Shaping a nanobody against a carboxymuconolactone decarboxylase-like protein

The surface covered by this nanobody was mostly helical, with charged side chains, some hydrophobic ones and a few stretches of loop. It belonged to a carboxymuconolactone decarboxylase-like domain-containing protein from Pseudomonadota. Every structure and outcome here was predicted by a model, and none was measured in an assay.

Target sequence: MNKRELGEQRLKDVLGEKALEIINQRLGAISPDFANYIVEFTYGELYARRGLTDKSKELAAVTSLLAQHIFGLPLRSHFIGMINVGWQKEEIIELLIFLMNYLGAPTIVEAFVVLAETLKEAID

Starting nanobody: QVQLQESGGGLVQAGGSLRLSCAASGSTSNITRMGWYRQAPGKEREFVAGIIRAGGTSYADSVKGRFTISRDNDTVYLQMNSLKPEDTAVYYCAARETTDNPDDDYLYYWGQGTQVTVSS

A model of the two together, with the target as the first chain:
């Protein structure tokens, strides 16, 4: 499997089919090169490494995004990713509560808003 | 092992509705995503709709607003309204099993497919 094919599969495994469509069509329309970096490097190389479980990778991704105050598409996508790779919703809630000690209540309030929106709406 | 059993396909006139069902059985506790794909003759299999364990749904642009995916326990439904001849295809239920072992690949399970034919 070449790097593109592996990256597409790993991206679908973690984030799902719609996320691949969004990257290829929306980001790819603006910059094919950037979309290719996401698919081939992020998912074809970094997510292909087996030293961490996908559950651990998503924990690290979500925690890091929250620490940077990134609440948009990347956070929504990786909340979906957590569920896809085996997190229970209740575990995600416990993670967010725990992170209040390190990231502060306003950041975690926003994270809960994004989580609620992500799970309530049709993902399109 | 997980087994998927589809039902609900058939022949319908354009503008009509069908409801597909997919019952999953076996060791289903690690199924984190279920969904529907379709394949028309001479075309690649394409994503139609998906539902994650926590209830979030997603749709291909071609069916958004017309199709609704839902779940009741281990059974997933696809309500297809306002059907068009372009929706004619074999519809496959799919389920994805995750694993806690980083050395294991994810397992994908597929139903045998159910024919949906939309006449003009």
């Amino acid at each position: 499997m070449n790097k593109r094919e592996l990256g597409e599969q790993r991206l679908k495994d973690v984030l799902g089919e719609k996320a691949l469509e969004i990257i290829n069509q929306r980001l790819g329309a603006i910059s094919p090169d950037f979309a290719n970096y996401i698919v081939e490097f992020t998912y074809g190389e970094l997510y292909a490494r087996r030293g961490l479980t996908d559950k651990s990778k998503e924990l690290a991704a979500v925690t890091s995004l929250l620490a940077q105050h990134i609440f948009g598409l990347p956070l929504r996508s990786h909340f979906i990713g957590m569920i896809n790779v085996g997190w229970q919703k209740e575990e995600i809630i416990e993670l967010l509560i725990f992170l209040m000690n390190y990231l502060g209540a306003p950041t975690i309030v926003e994270a809960f808003v994004v989580l609620a929106e992500t799970l309530k709406e049709a993902i399109d | 092992q997980v087994q998927l059993q589809e039902s609900g396909g058939g022949l319908v006139q354009a503008g009509g509705s069908l409801r597909l069902s997919c019952a999953a059985s076996g060791s289903t506790s690690n199924i984190t995503r279920m969904g529907w794909y379709r394949q028309a003759p001479g075309k690649e299999r394409e994503f139609v709709a998906g539902i994650i364990r926590a209830g979030g749904t997603s749709y291909a642009d071609s069916v958004k607003g017309r199709f609704t995916i839902s779940r009741d326990n281990d059974t997933v439904y696809l309500q297809m309204n306002s059907l068009k001849p372009e929706d004619t295809a074999v519809y496959y239920c799919a389920a994805r099993e995750t694993t806690d072992n980083p050395d294991d690949d994810y397992l994908y399970y597929w139903g045998q497919g159910t024919q949906v034919t939309v006449s003009s």

Each mutant was made from the best design so far, called the parent. Mutations fell in the nanobody's binding loops, CDR1, CDR2 and CDR3.

The first mutant combined R to Y at position 33 in CDR1 with G to L at position 56 and Y to W at position 59 in CDR2. It ranked higher and became the parent. Where glycine had only grazed the target, L56 packed against target I80 and I123. W59 traded a backbone hydrogen bond to target K18 for contact with target A122, while position 33 stayed peripheral. Added hydrophobic burial probably helped, though no mutation was isolated.

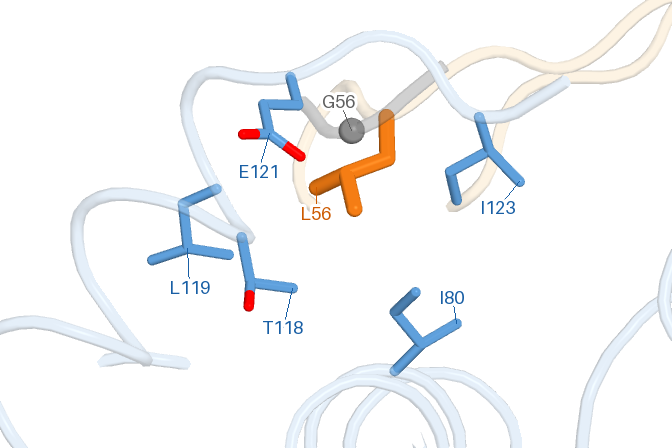
G to L at position 56 near target I80 and I123, with the old residue gray, the new orange and the target blue. Throughout, dashed lines are the polar contacts of just the one model drawn; the discussion ignores those that don't recur across predictions.

Changing L to G at position 56, S to T at position 58 and W to Y at position 59 was strongly disfavored by the calculation. The mutant could not be placed reliably. The old residues had covered target I80, A122 and I123, so shrinking two of them may have loosened CDR2's hold.

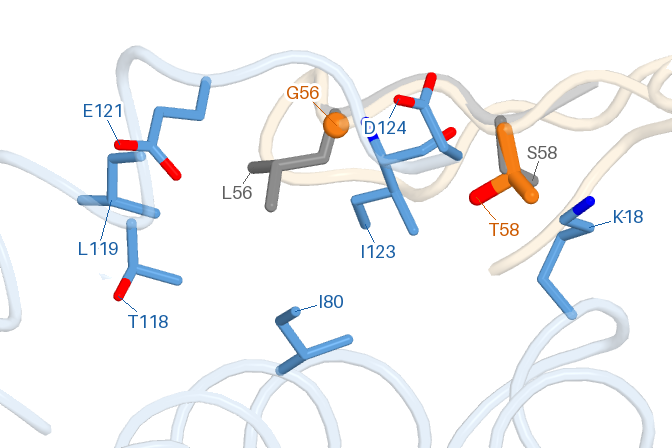
L to G at position 56 and S to T at position 58, overlaid on the parent's pose near target I80 and I123.

In CDR3, T to N at position 98, P to S at position 102 and Y to F at position 108 gave much lower predicted affinity. No dependable pose emerged. In the parent, T98 touched target V85, P102 met target R50 and T53, and Y108 hydrogen-bonded to target Q9 and D13. Phenylalanine's missing hydroxyl was one plausible cause.

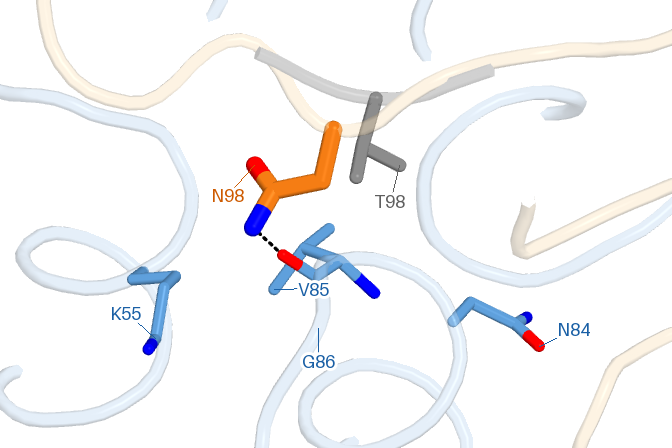
T to N at position 98, beside target N84 and V85.

A mutant with R to H at position 53, D to E at position 103 and Y to R at position 108 ranked lower. In CDR2, H53 hydrogen-bonded to target I83 and Q88 instead of G86. In CDR3, E103 leaned on target R50, and R108 replaced tyrosine's hydrogen bonds with a salt bridge to target D13. These reasonable-looking contacts did not explain the drop.

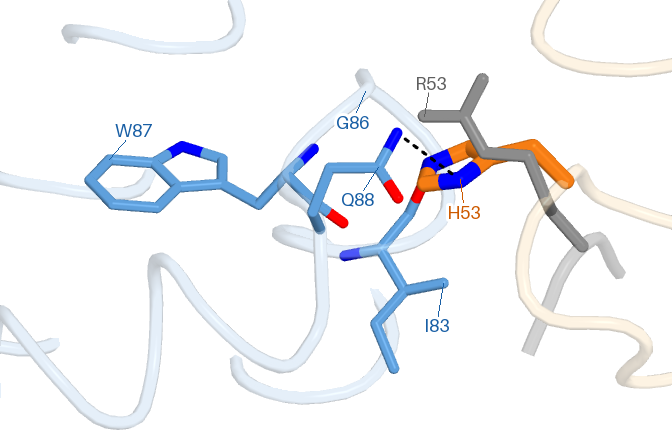
R to H at position 53, with target I83, G86 and Q88.

Together, W to Y at position 59, T to V at position 98 and Y to D at position 108 were predicted to weaken binding. Y59 gave up target A122 for K18, and V98 kept contact with target V85. D108 had no steady partner, perhaps because it was short and shared the charge of target D13.

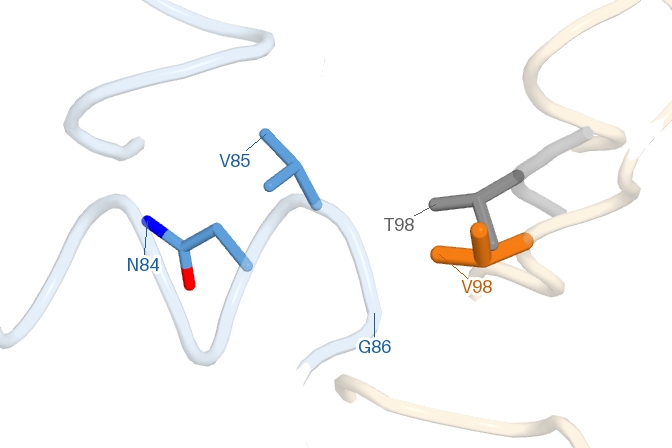
T to V at position 98, next to target V85 and G86.

On its own, S to R at position 58 was predicted to be very harmful. Serine had sat against target I123, and with arginine the binding pose became uncertain. A long, charged side chain may have fitted poorly between that hydrophobic residue and the positive target K18.

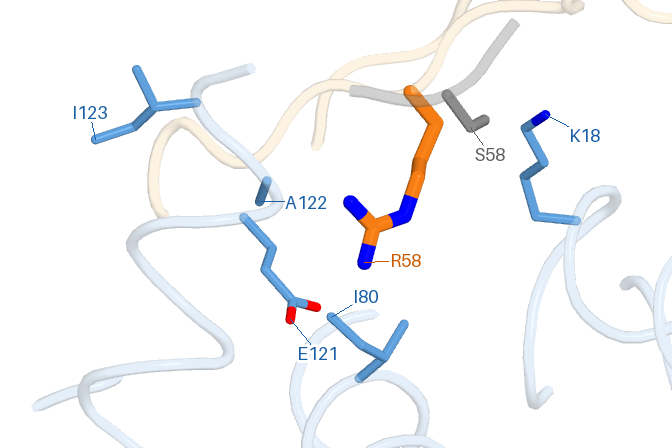
S to R at position 58, near target K18 and I123.

The combination of I to G at position 52, S to N at position 58 and Y to D at position 108 ranked far lower. Without a trustworthy pose, the cause was unclear, but the mutations removed both the CDR2 isoleucine resting on target I83 and the tyrosine bonded to target Q9 and D13.

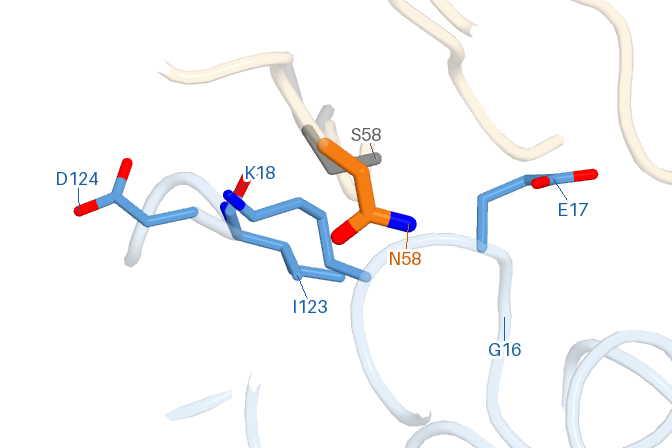
S to N at position 58, superimposed on the parent's pose near target K18 and I123.

Predicted affinity was lower with D to R at position 104 in CDR3. Both residues only brushed target R50, though reversing the charge near that arginine could have introduced repulsion. Elsewhere, nanobody R53 lost its hydrogen bond to the backbone of target G86.

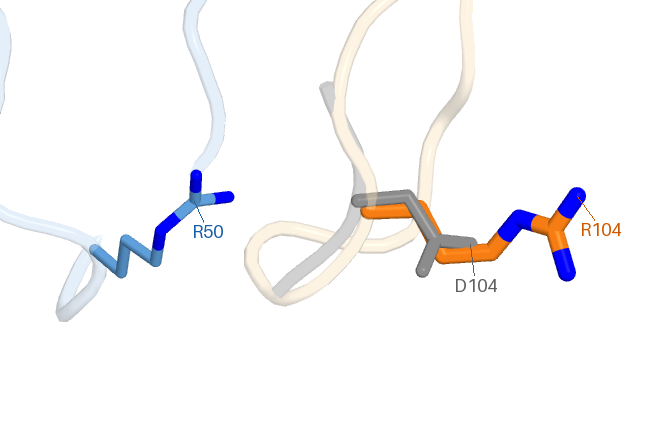
D to R at position 104, with target R50.

The mutation L to I at position 56 was predicted to strengthen binding, and this mutant became the parent. The side chain kept target I123 and exchanged target I80 for T118 and L119. Isoleucine branches closer to the backbone than leucine, a shape that apparently suited this patch better.

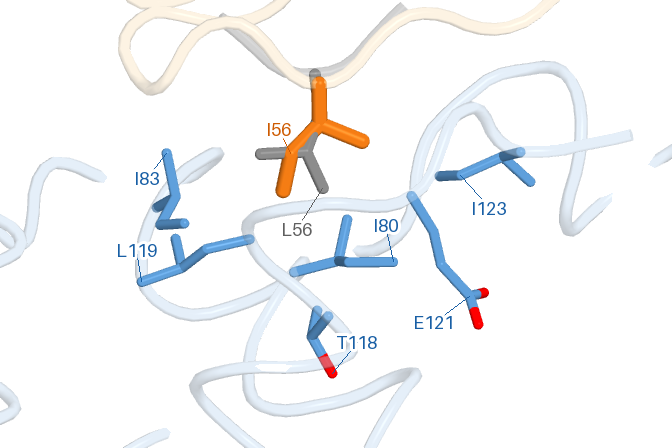
L to I at position 56, among target I80, T118, L119 and I123.

Next came I to G at position 56, N to D at position 101 and D to Q at position 104, which the calculation heavily disfavored. No reliable complex was found. The two CDR3 positions had made little contact, so the likeliest cost was losing isoleucine's packing against target T118, L119 and I123.

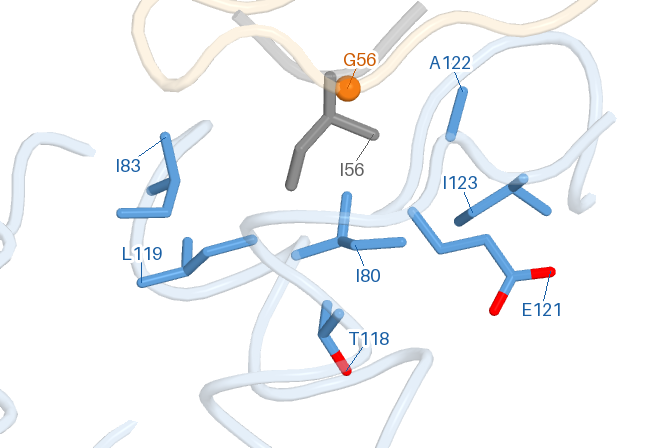
I to G at position 56, near target T118, L119 and I123.

The single mutation Y to S at position 108 sharply lowered predicted affinity and left the pose unresolved. Serine keeps a hydroxyl, but without the ring it probably could not reach target Q9 and D13.

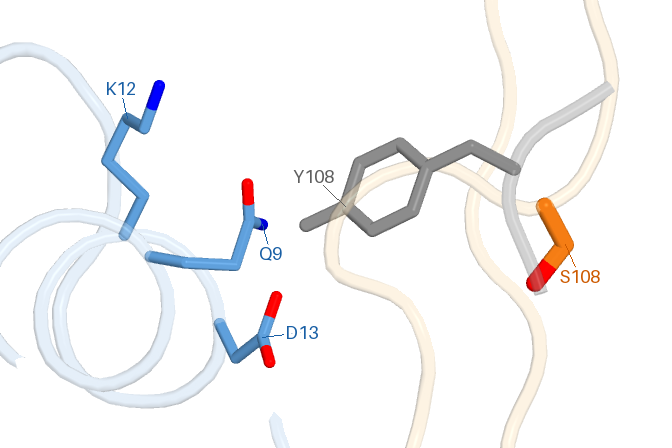
Y to S at position 108, laid onto the parent's pose beside target Q9 and D13.

With I to L at position 52, R to W at position 96 and D to R at position 104, the design ranked far lower and had no convincing pose. In CDR3, R96 had lain against target D13 while hydrogen-bonding to target K12 and N84, a role tryptophan seemed ill suited to fill. However, R104 was already disfavored alone, and L52 may have disturbed packing on target I83.

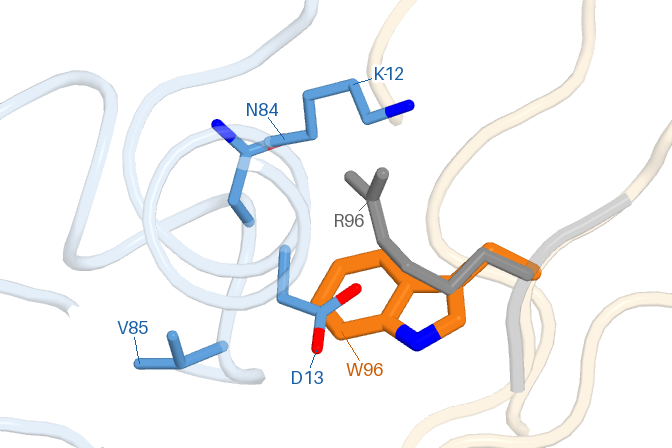
R to W at position 96, overlaid on the parent's pose near target K12, D13 and N84.

Changing P to R at position 102 was predicted to be harmful. Proline had nestled against target R50 and T53, with a backbone hydrogen bond to the former. Arginine merely skimmed target R50, suggesting that it gave up a snug fit and brought like charges together.

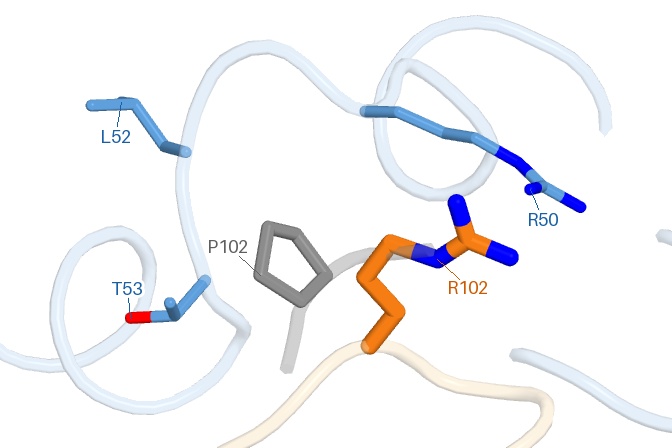
P to R at position 102, by target R50 and T53.

A mutant carrying N to D at position 101, P to R at position 102 and D to Q at position 104 was favored by the calculation and became the parent. Neither D101 nor R102 held a steady contact. Q104, unlike the peripheral aspartate, packed against target R10, R50 and D54 and hydrogen-bonded to the backbone of target R49. Since R102 had ranked lower alone, the gain seemed to depend on the combination, with proline's removal perhaps letting glutamine reach the surface.

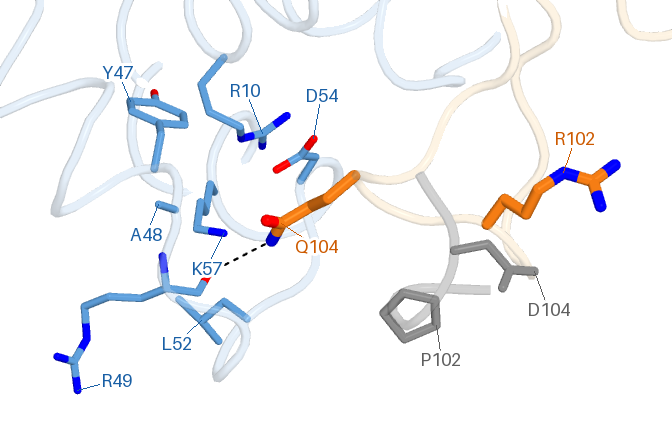
D to Q at position 104 and P to R at position 102 near target R10, R49 and D54, with the old nanobody laid onto the new pose.

Substituting I to V at position 56 was predicted to be harmless, with about the same rank, and the parent kept isoleucine. Valine touched target I80 and L119 rather than T118 and L119, so a smaller branched side chain appeared sufficient.

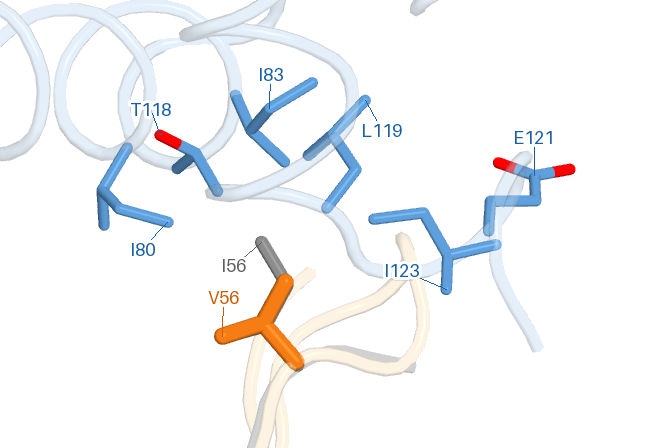
I to V at position 56, among target I80, T118 and L119.

The mutations Y to R at position 33, I to G at position 56 and Q to N at position 104 were predicted to weaken binding greatly. R33 reached target K12 and N84, while G56 swapped side-chain packing for a backbone hydrogen bond with target L119. N104 engaged target T53 and D54 but not R10 or R50, and nanobody D105 lost its salt bridge to target R50. The new polar contacts apparently could not repay those losses.

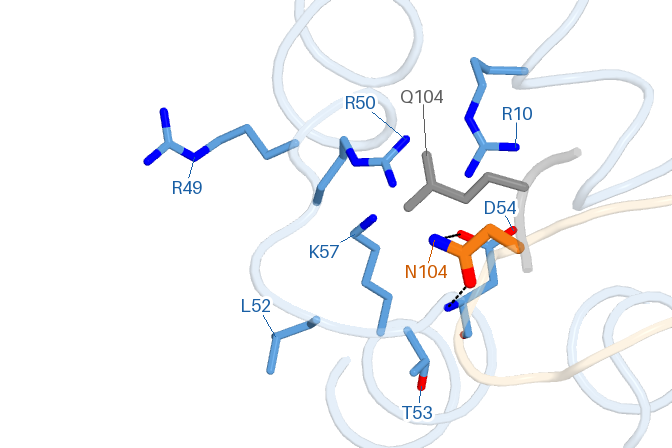
Q to N at position 104, with target R10, R50, T53 and D54.

The best design overall ranked far higher than the start and carried Y33, I56, W59, D101, R102 and Q104. Its interface was modelled with confidence.

Final nanobody: QVQLQESGGGLVQAGGSLRLSCAASGSTSNITYMGWYRQAPGKEREFVAGIIRAGITSWADSVKGRFTISRDNDTVYLQMNSLKPEDTAVYYCAARETTDDRDQDYLYYWGQGTQVTVSS

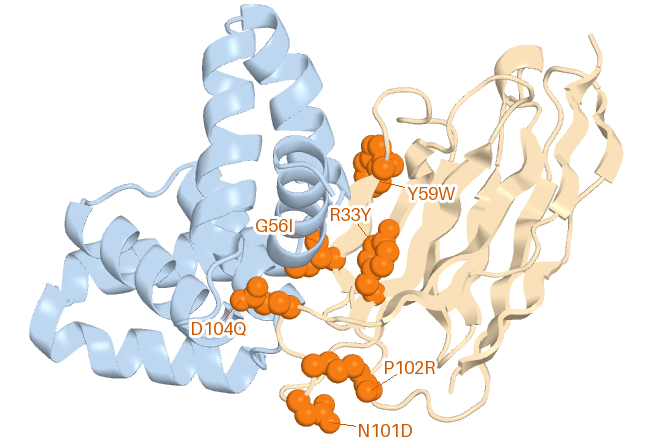
The whole final complex, with the target pale blue, the nanobody pale orange and side chains that differ from the start as orange spheres.

Against this target, the predictions favored hydrophobic packing from CDR2: I52 on target I83, isoleucine or valine at position 56 on target L119, and W59 on target A122, with a small serine at position 58. From CDR3 they favored polar side chains with reach, namely R96 and Y108 at target D13, and Q104, accompanied by D101 and R102, at target R10, R50 and D54. Nanobody D105 paired with target R50, and framework Y37 and F47 covered target E17, though none of these was varied.

The predictions argued against arginine at positions 58 and 104. Every mutant that put glycine back at position 56 or replaced Y108 also ranked lower, although most carried other mutations too.